# Mutations in a minibinder designed against dephospho-CoA kinase

The target is the GTP-dependent dephospho-CoA kinase of Halobacterium salinarum.

Target sequence: MSETDAAATLPADARDAFKSPIGPVYTDAAALLADATPPIIAVGDVVTYHLVDAGQTPAVAVVDGRTERDAVRPAVRDAIPEPDLTVASEPGTVSVSLVRALVDAIADADATVVSVDGEEDLAVVPAVLAAPADATVVYGQPGEGMVRVPVTDAGRAEMRERADRLETTAAFWRLVD

Starting binder sequence: LEEEMAEAFRRAMELFRPDFDWTKKILSGDFTLEEVEAVSDPEKREALRLYYELIEQYRREHQ

Modelled complex:
Amino acid sequence: MSETDAAATLPADARDAFKSPIGPVYTDAAALLADATPPIIAVGDVVTYHLVDAGQTPAVAVVDGRTERDAVRPAVRDAIPEPDLTVASEPGTVSVSLVRALVDAIADADATVVSVDGEEDLAVVPAVLAAPADATVVYGQPGEGMVRVPVTDAGRAEMRERADRLETTAAFWRLVD
Amino acid sequence: LEEEMAEAFRRAMELFRPDFDWTKKILSGDFTLEEVEAVSDPEKREALRLYYELIEQYRREHQ
Repeated sequence: MSETDAAATLPADARDAFKSPIGPVYTDAAALLADATPPIIAVGDVVTYHLVDAGQTPAVAVVDGRTERDAVRPAVRDAIPEPDLTVASEPGTVSVSLVRALVDAIADADATVVSVDGEEDLAVVPAVLAAPADATVVYGQPGEGMVRVPVTDAGRAEMRERADRLETTAAFWRLVD
Repeated sequence: LEEEMAEAFRRAMELFRPDFDWTKKILSGDFTLEEVEAVSDPEKREALRLYYELIEQYRREHQ
């Protein structure tokens, strides 16, 4: 199985499962952090920016590697840490390489920035499923704000129900176990 | 130029907080001059206009 192969794919008829937030929504990073427990796993550039700006470097950050960001790079250089590695993940998929990078980053004692060439939004799924107990996953909800996902039994169960809407492979489940 | 871009970025982010959608646009650079001109608050609009112009200047100089 190639590293760029999809570990999971989001069918078009399942997109509604991801339209609503799976946790409390915040517009203020300090308020979110007051309710959060480390390790913090951030999915999305703007979420990562707001957390770092509020004084919290996430243990893992998943960011968008699109080339348009090169033009703003001088402006944002000091606001977002440089990527440690880059993986590909096609829109509507979670690639094997993305899941592996997340699992490895979660286990790493050093903070890790994973850049995604493609679409990073579905990374929230393996992030919640693979994160240690009491971790906090933070992702962006368009039009609303930052969603705090406490990795509790209830949080994992909620994410598992959403993951069941995906077309997953055995590799996906072996990686997140 | 780069120092000016960083200052314009920080100013725009400060003015737009806690607007999550606009801070996302400012961070990504994914906004148009039309969107800038539609902003009703003059101070916010001027900050975005400056940031937009600096990004365009950087693009021209670094194709």

All structures and binding outcomes described here are computational predictions, and none comes from an experiment.

1. Glu2Lys+Met13Phe ranks about level with the starting design, which remains the reference. In binder helix 1, Lys2 still touches target Pro74 but cannot keep the glutamate's salt bridge to Arg77. Phe13 retains the methionine's contact with target Tyr49 and also reaches His50, so gain and loss may cancel.

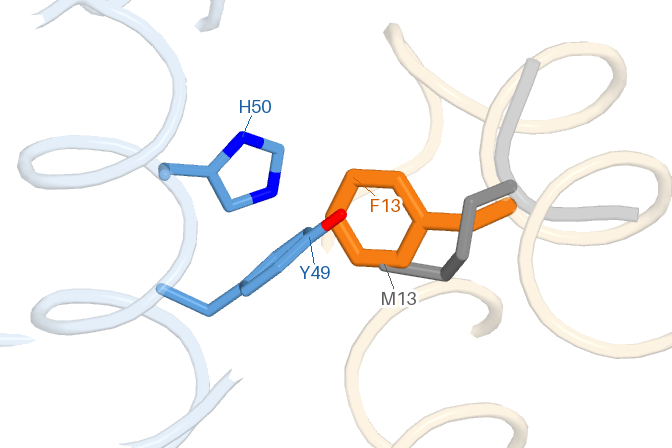
Met13Phe beside target Tyr49 and His50, with the old side chain in gray, the new in orange and target residues in blue. Here and below, any dashes link polar atoms that lie close in one sampled model; a bond that most other predictions lack is treated as absent in the text.

2. Asp21Ser+Leu27Arg ranks far worse. In the reference, binder helix 2 uses Asp21 to hydrogen-bond to the target's Gly143 backbone and Leu27 to cover Asp45, Val46, Tyr49, Val76 and Ile80. Neither replacement can be placed reliably. A charge in this largely nonpolar patch is a plausible cause, though losing Asp21 may contribute.

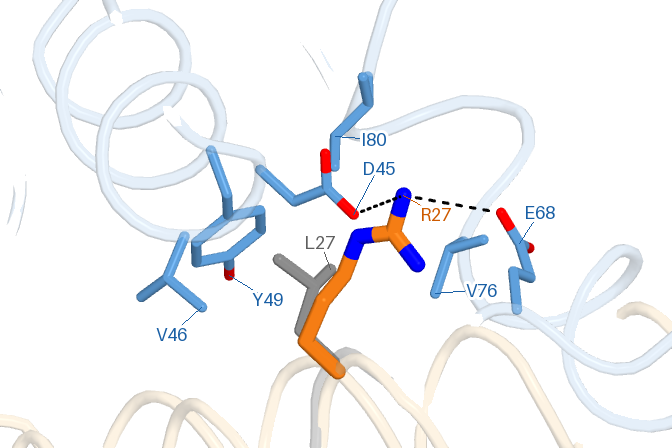
Leu27Arg with target Asp45, Val46, Tyr49, Val76 and Ile80.

3. Glu14Arg+Lys24Tyr+Leu27Phe leaves the ranking essentially unchanged. Binder position 14 makes no lasting contact, and Tyr24 meets target Val46 as lysine did. Phe27 occupies most of the leucine's patch but misses target Val76. New hydrogen bonds from the binder backbone to target Arg69 may offset a lost salt bridge to Asp53.

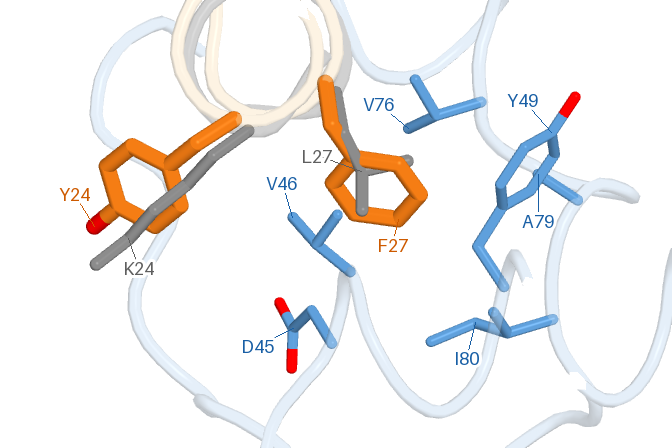
Leu27Phe and Lys24Tyr with target Asp45, Val46, Tyr49, Val76 and Ile80.

4. Arg17Lys+Phe20Trp+Ser40Glu ranks alongside the reference. Binder Lys17 preserves the salt bridge to target Asp53, while position 40 stays off the interface. Trp20 keeps the phenylalanine's contacts with target Val46, Val47, His50, Gly140, Gly145 and Met146 and adds Glu144, suggesting that this site tolerates a larger ring.

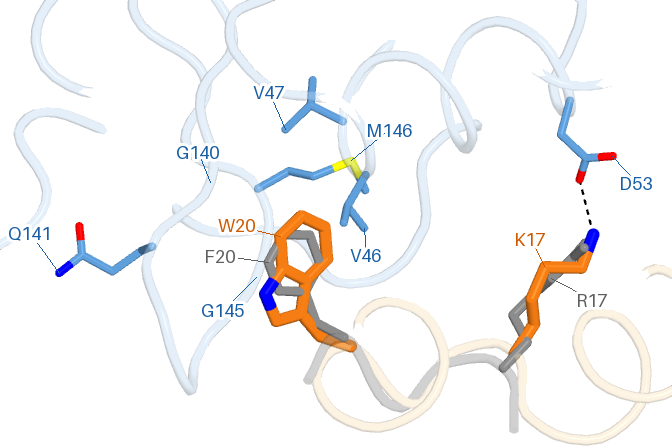
Phe20Trp and Arg17Lys with target Val46, Val47, Asp53, Gly145 and Met146.

5. Phe9Tyr+Tyr51Trp ranks worse. Binder Tyr9 stays against target Tyr49, Ala75 and Val76 but loses Ala79, while Trp51 in helix 4 touches target Val72 as well as Ala75. Binder Glu2 loses its salt bridge, and Met5 leaves target Pro74 and Ala75. The added hydroxyl or bulkier ring may displace helix 1.

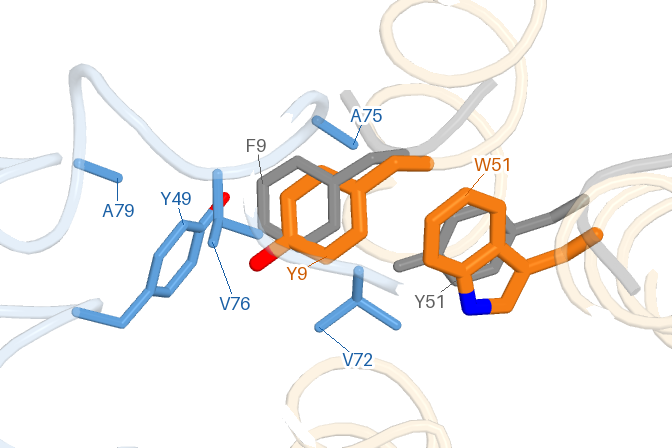
Phe9Tyr and Tyr51Trp with target Tyr49, Val72, Ala75, Val76 and Ala79.

6. With Leu27Phe+Gly29Ser, the candidate ranks worse. Binder Phe27 gives up target Val46 and Val76 and engages Arg73, while loop residue Ser29 only grazes the surface. Binder Glu2 loses target Pro74 and Arg77. Because candidate 3 tolerates Phe27, the cost may lie in replacing the flexible glycine, or in the combination.

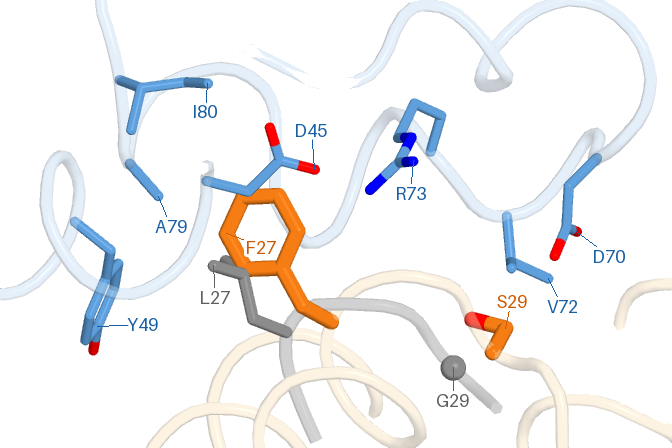
Leu27Phe and Gly29Ser with target Asp45, Tyr49, Val72, Arg73 and Ile80.

7. Phe9Met+Asp30Tyr makes no appreciable difference to the ranking. Binder Met9 keeps target Tyr49, Ala75 and Val76 but not Ala79, so a flexible nonpolar chain appears acceptable here. Binder position 30 exchanges its salt bridge with target Arg66 for a hydrogen bond to that residue's backbone and contact with Arg69.

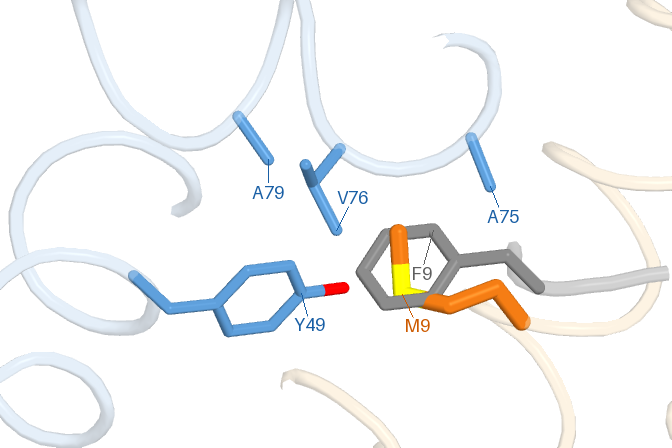
Phe9Met with target Tyr49, Ala75, Val76 and Ala79.

8. Glu7Arg+Pro18His ranks far better and becomes the reference. In the loop after binder helix 1, Pro18 merely rests against target Thr27, whereas His18 hydrogen-bonds to its backbone and contacts Asp28. This bond, which proline's side chain cannot form, is a likely source of the gain, although binder Arg17 loses its bridge to target Asp53. Position 7 makes no lasting contact, but a positive charge there could also suit this acidic target.

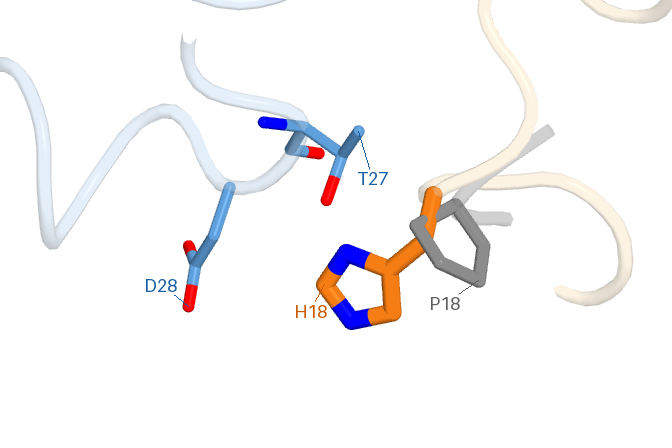
Pro18His beside target Thr27 and Asp28.

9. His18Ser+Phe20Asn+Tyr51Gly ranks far worse. Binder Ser18 lets go of target Thr27 and Asp28, and Gly51 loses target Ala75. Asn20 hydrogen-bonds to the target backbone at Gln141 and Gly145 but abandons Val46, Gly140 and Met146. The new polar bonds apparently cannot make up for these combined losses.

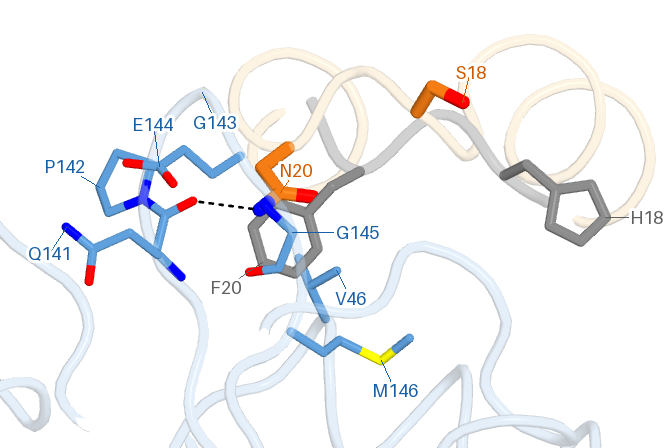
Phe20Asn and His18Ser with target Val46, Gln141, Gly145 and Met146.

10. Phe20His+Gly29Tyr ranks worse than the reference. Binder His20 holds target Val46 and Gly145 but loses Gly140 and Met146, while Tyr29 settles against target Val72. The smaller, more polar ring may fill its site poorly, though this candidate, like candidate 6, also sacrifices the loop glycine.

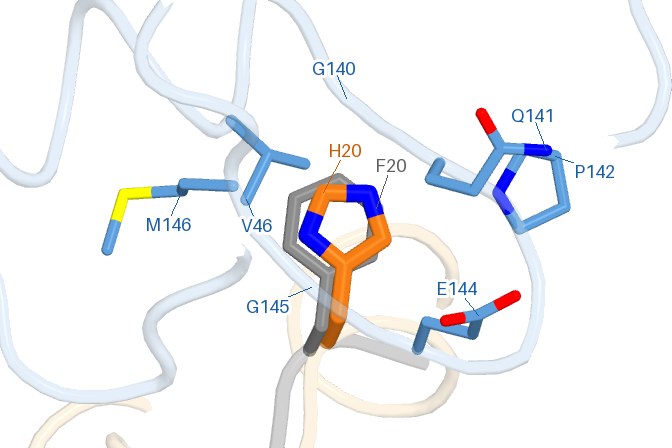
Phe20His with target Val46, Gly140, Gly145 and Met146.

11. Ser28Tyr+Ile55Trp ranks about the same. Where binder Ser28 only brushes target Val72, Tyr28 lies against Asp45, Arg66 and Thr67 and hydrogen-bonds to Asp64. Position 55 moves from target Val72 to Arg69. The binder shifts and its Glu2 loses target Pro74 and Arg77, which may cancel the added contacts.

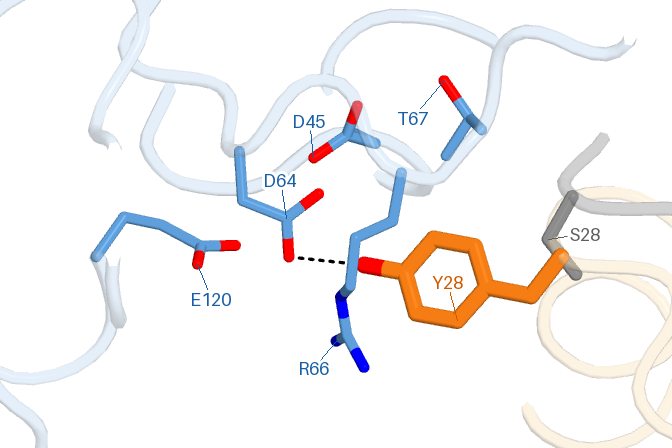
Ser28Tyr with target Asp45, Asp64, Arg66 and Thr67.

12. For Glu14Arg+Arg17Lys+Pro42Glu, the ranking holds steady. Binder positions 14 and 42 have no persistent target partner before or after, and Lys17, like arginine, only skims target Thr27 and His50. The unaltered contacts are consistent with the result.

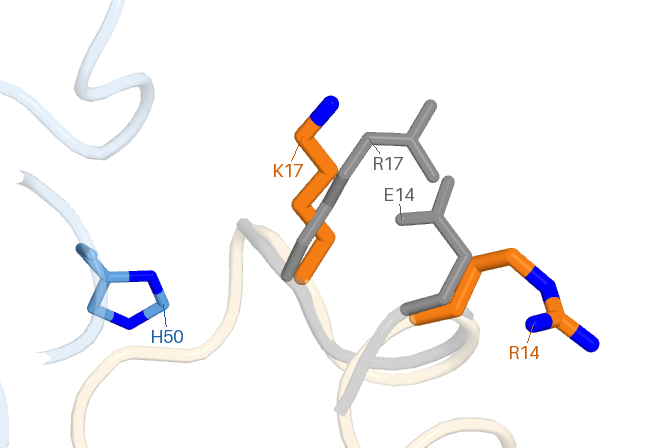
Arg17Lys and Glu14Arg with target His50.

13. Lys24Glu+Pro42Glu ranks better and is carried forward as the reference. The contacts do not explain this: binder position 24 touches target Val46 either way, and position 42 in helix 4 remains off the interface. Pro42Glu also occurs in the neutral candidate 12, which points tentatively to Glu24.

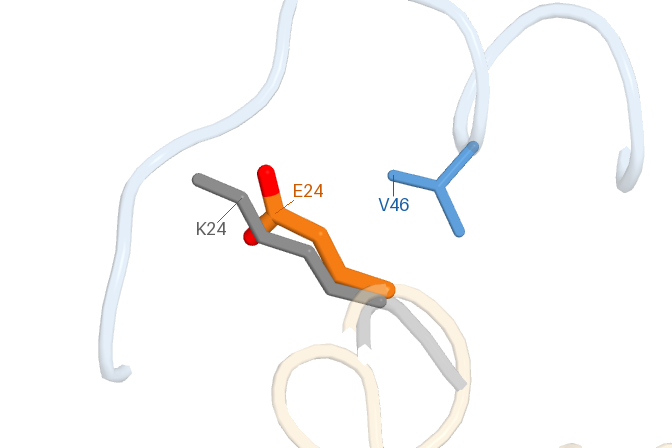
Lys24Glu beside target Val46.

14. Glu3Arg+Gln57Arg ranks on a par with the reference. Neither position, in binder helices 1 and 4, engages the target directly. Changes elsewhere seem to balance: binder Arg17 regains its bridge to target Asp53, for example, while binder Leu27 loses target Tyr49.

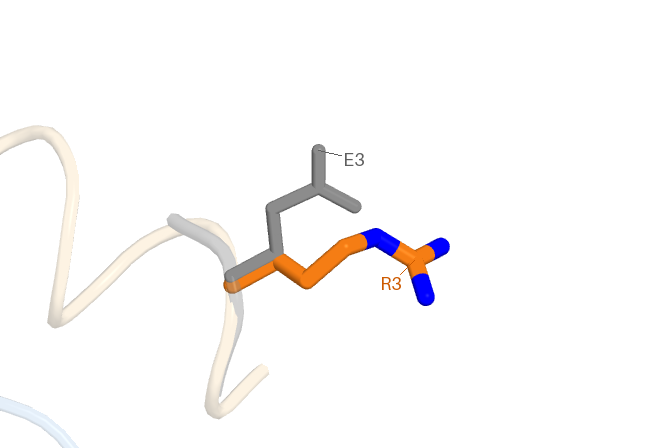
Glu3Arg, with no target residue near enough to be drawn.

15. The double reversion Arg7Glu+Glu24Lys ranks worse. Binder position 7 still has no stable partner, and position 24 still meets target Val46, but binder Phe20 and Tyr58 lose target Val47 and Ala71, respectively. At least one of Arg7 and Glu24 therefore seems useful, perhaps through longer-range electrostatics.

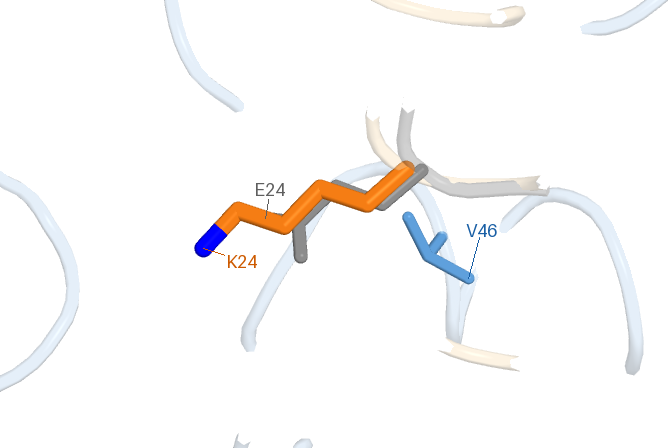
Glu24Lys beside target Val46.

16. His18Asp+Thr23Ser+Ser28Tyr ranks worse. Binder Asp18 loses the hydrogen bond to target Thr27 and may be repelled by neighboring Asp28. Ser23 keeps the hydrogen bond to target His50 but, lacking threonine's methyl group, no longer nestles against it. Tyr28 gains target Asp45, Arg66 and Thr67, evidently without compensating.

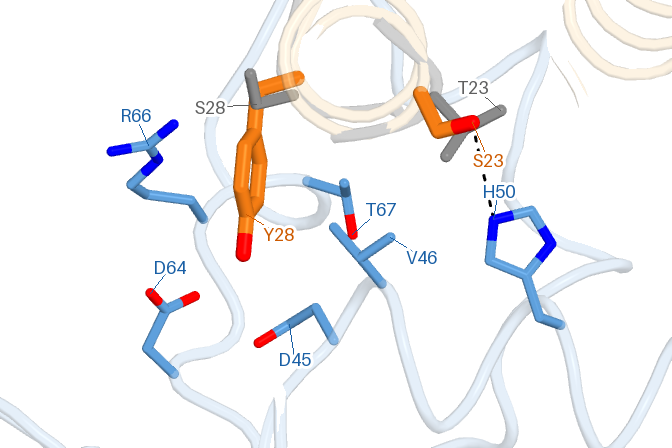
Ser28Tyr and Thr23Ser with target Asp45, His50, Arg66 and Thr67.

17. Glu24Lys+Ser28Tyr ranks about level with the reference. Binder Lys24 keeps target Val46 but sits near the similarly charged Arg66. Tyr28 contacts target Arg66 and Thr67 and hydrogen-bonds to Asp45 and, through its backbone, Arg69. These gains may offset the repulsion and the withdrawal of binder Leu27 from target Val76 and Ile80.

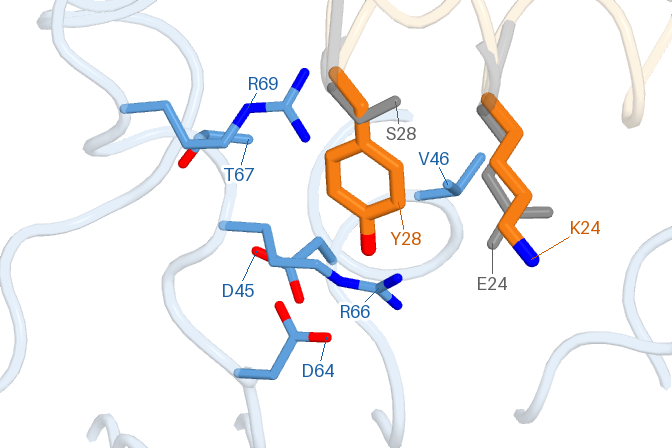
Ser28Tyr and Glu24Lys with target Asp45, Val46, Arg66, Thr67 and Arg69.

18. With His18Ser+Tyr58Phe, the candidate ranks far worse. Binder Ser18 scarcely reaches target Thr27, and Phe58 in helix 4 keeps target Pro74 but loses Ala71. Binder Thr23 also loses its hydrogen bond to target His50. New salt bridges, including binder Glu24 to target Arg66, bring no rescue. Candidates 9 and 16 likewise implicate the loss of His18, although none isolates it.

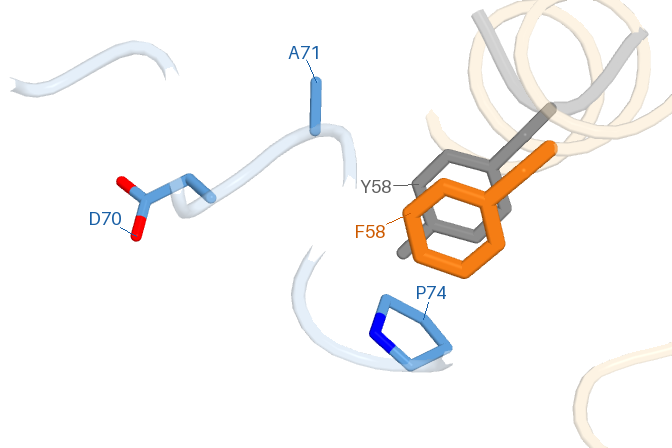
Tyr58Phe with target Asp70, Ala71 and Pro74.

19. Glu3Arg+Arg17Lys+Val36Ile ranks slightly better and becomes the reference. Binder Arg3 in helix 1 and Ile36 in helix 3 make no lasting target contact, and Lys17 stays at the fringe of target Thr27 and His50. The contacts offer no explanation for this small gain.

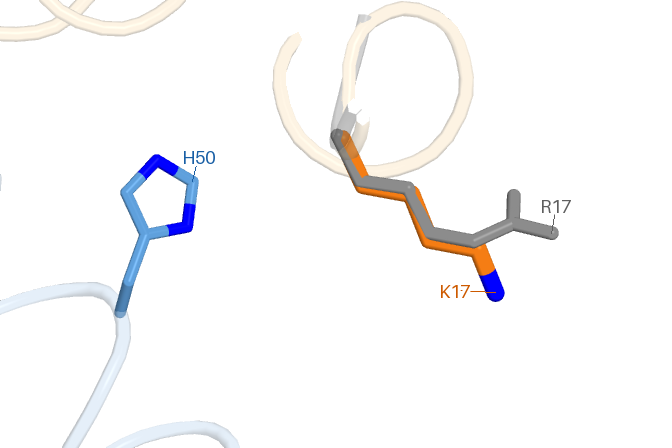
Arg17Lys near target His50.

Candidate 19 is the best design overall. It carries Glu3Arg+Glu7Arg+Arg17Lys+Pro18His+Lys24Glu+Val36Ile+Pro42Glu, ranks far better than the starting design and has a confidently predicted interface.

Final binder sequence: LEREMARAFRRAMELFKHDFDWTEKILSGDFTLEEIEAVSDEEKREALRLYYELIEQYRREHQ

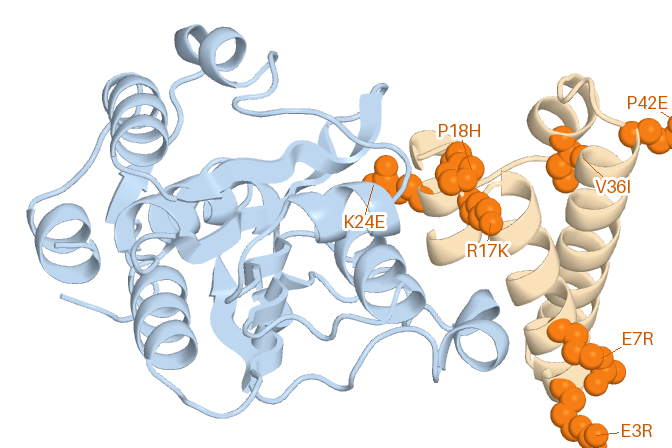
The final complex, with the target in pale blue, the binder in pale orange and side chains that differ from the start as orange spheres.

The predictions favor a binder with a nonpolar center: Phe20 against target Val46, Val47 and Met146, Leu27 against target Val46, Val76 and Ile80, and Phe9 against target Tyr49, Ala75 and Val76. Trp20 and Met9 appear tolerated, and Phe27 depends on context. Binder Met5, Tyr51, Ile55 and Tyr58 extend this surface along the target helix from Ala71 to Ala75.

Around that center, the favored polar contacts are binder His18 to the target's Thr27 backbone, Thr23 to target His50, Asp21 to the target's Gly143 backbone and Glu2 to target Arg77. His18 has the most consistent support, since every candidate that replaces it ranks worse. Arg7 and Glu24 also accompany better rankings, though their separate effects are unresolved.

The predictions disfavor candidates with arginine at binder position 27, smaller polar residues at 20, replacements for Gly29, or Tyr9 together with Trp51, each judged only in combination with other mutations. Extra contacts at the rim, such as those of Tyr28, bring no predicted gain in binding in these candidates, where established contacts are lost in exchange.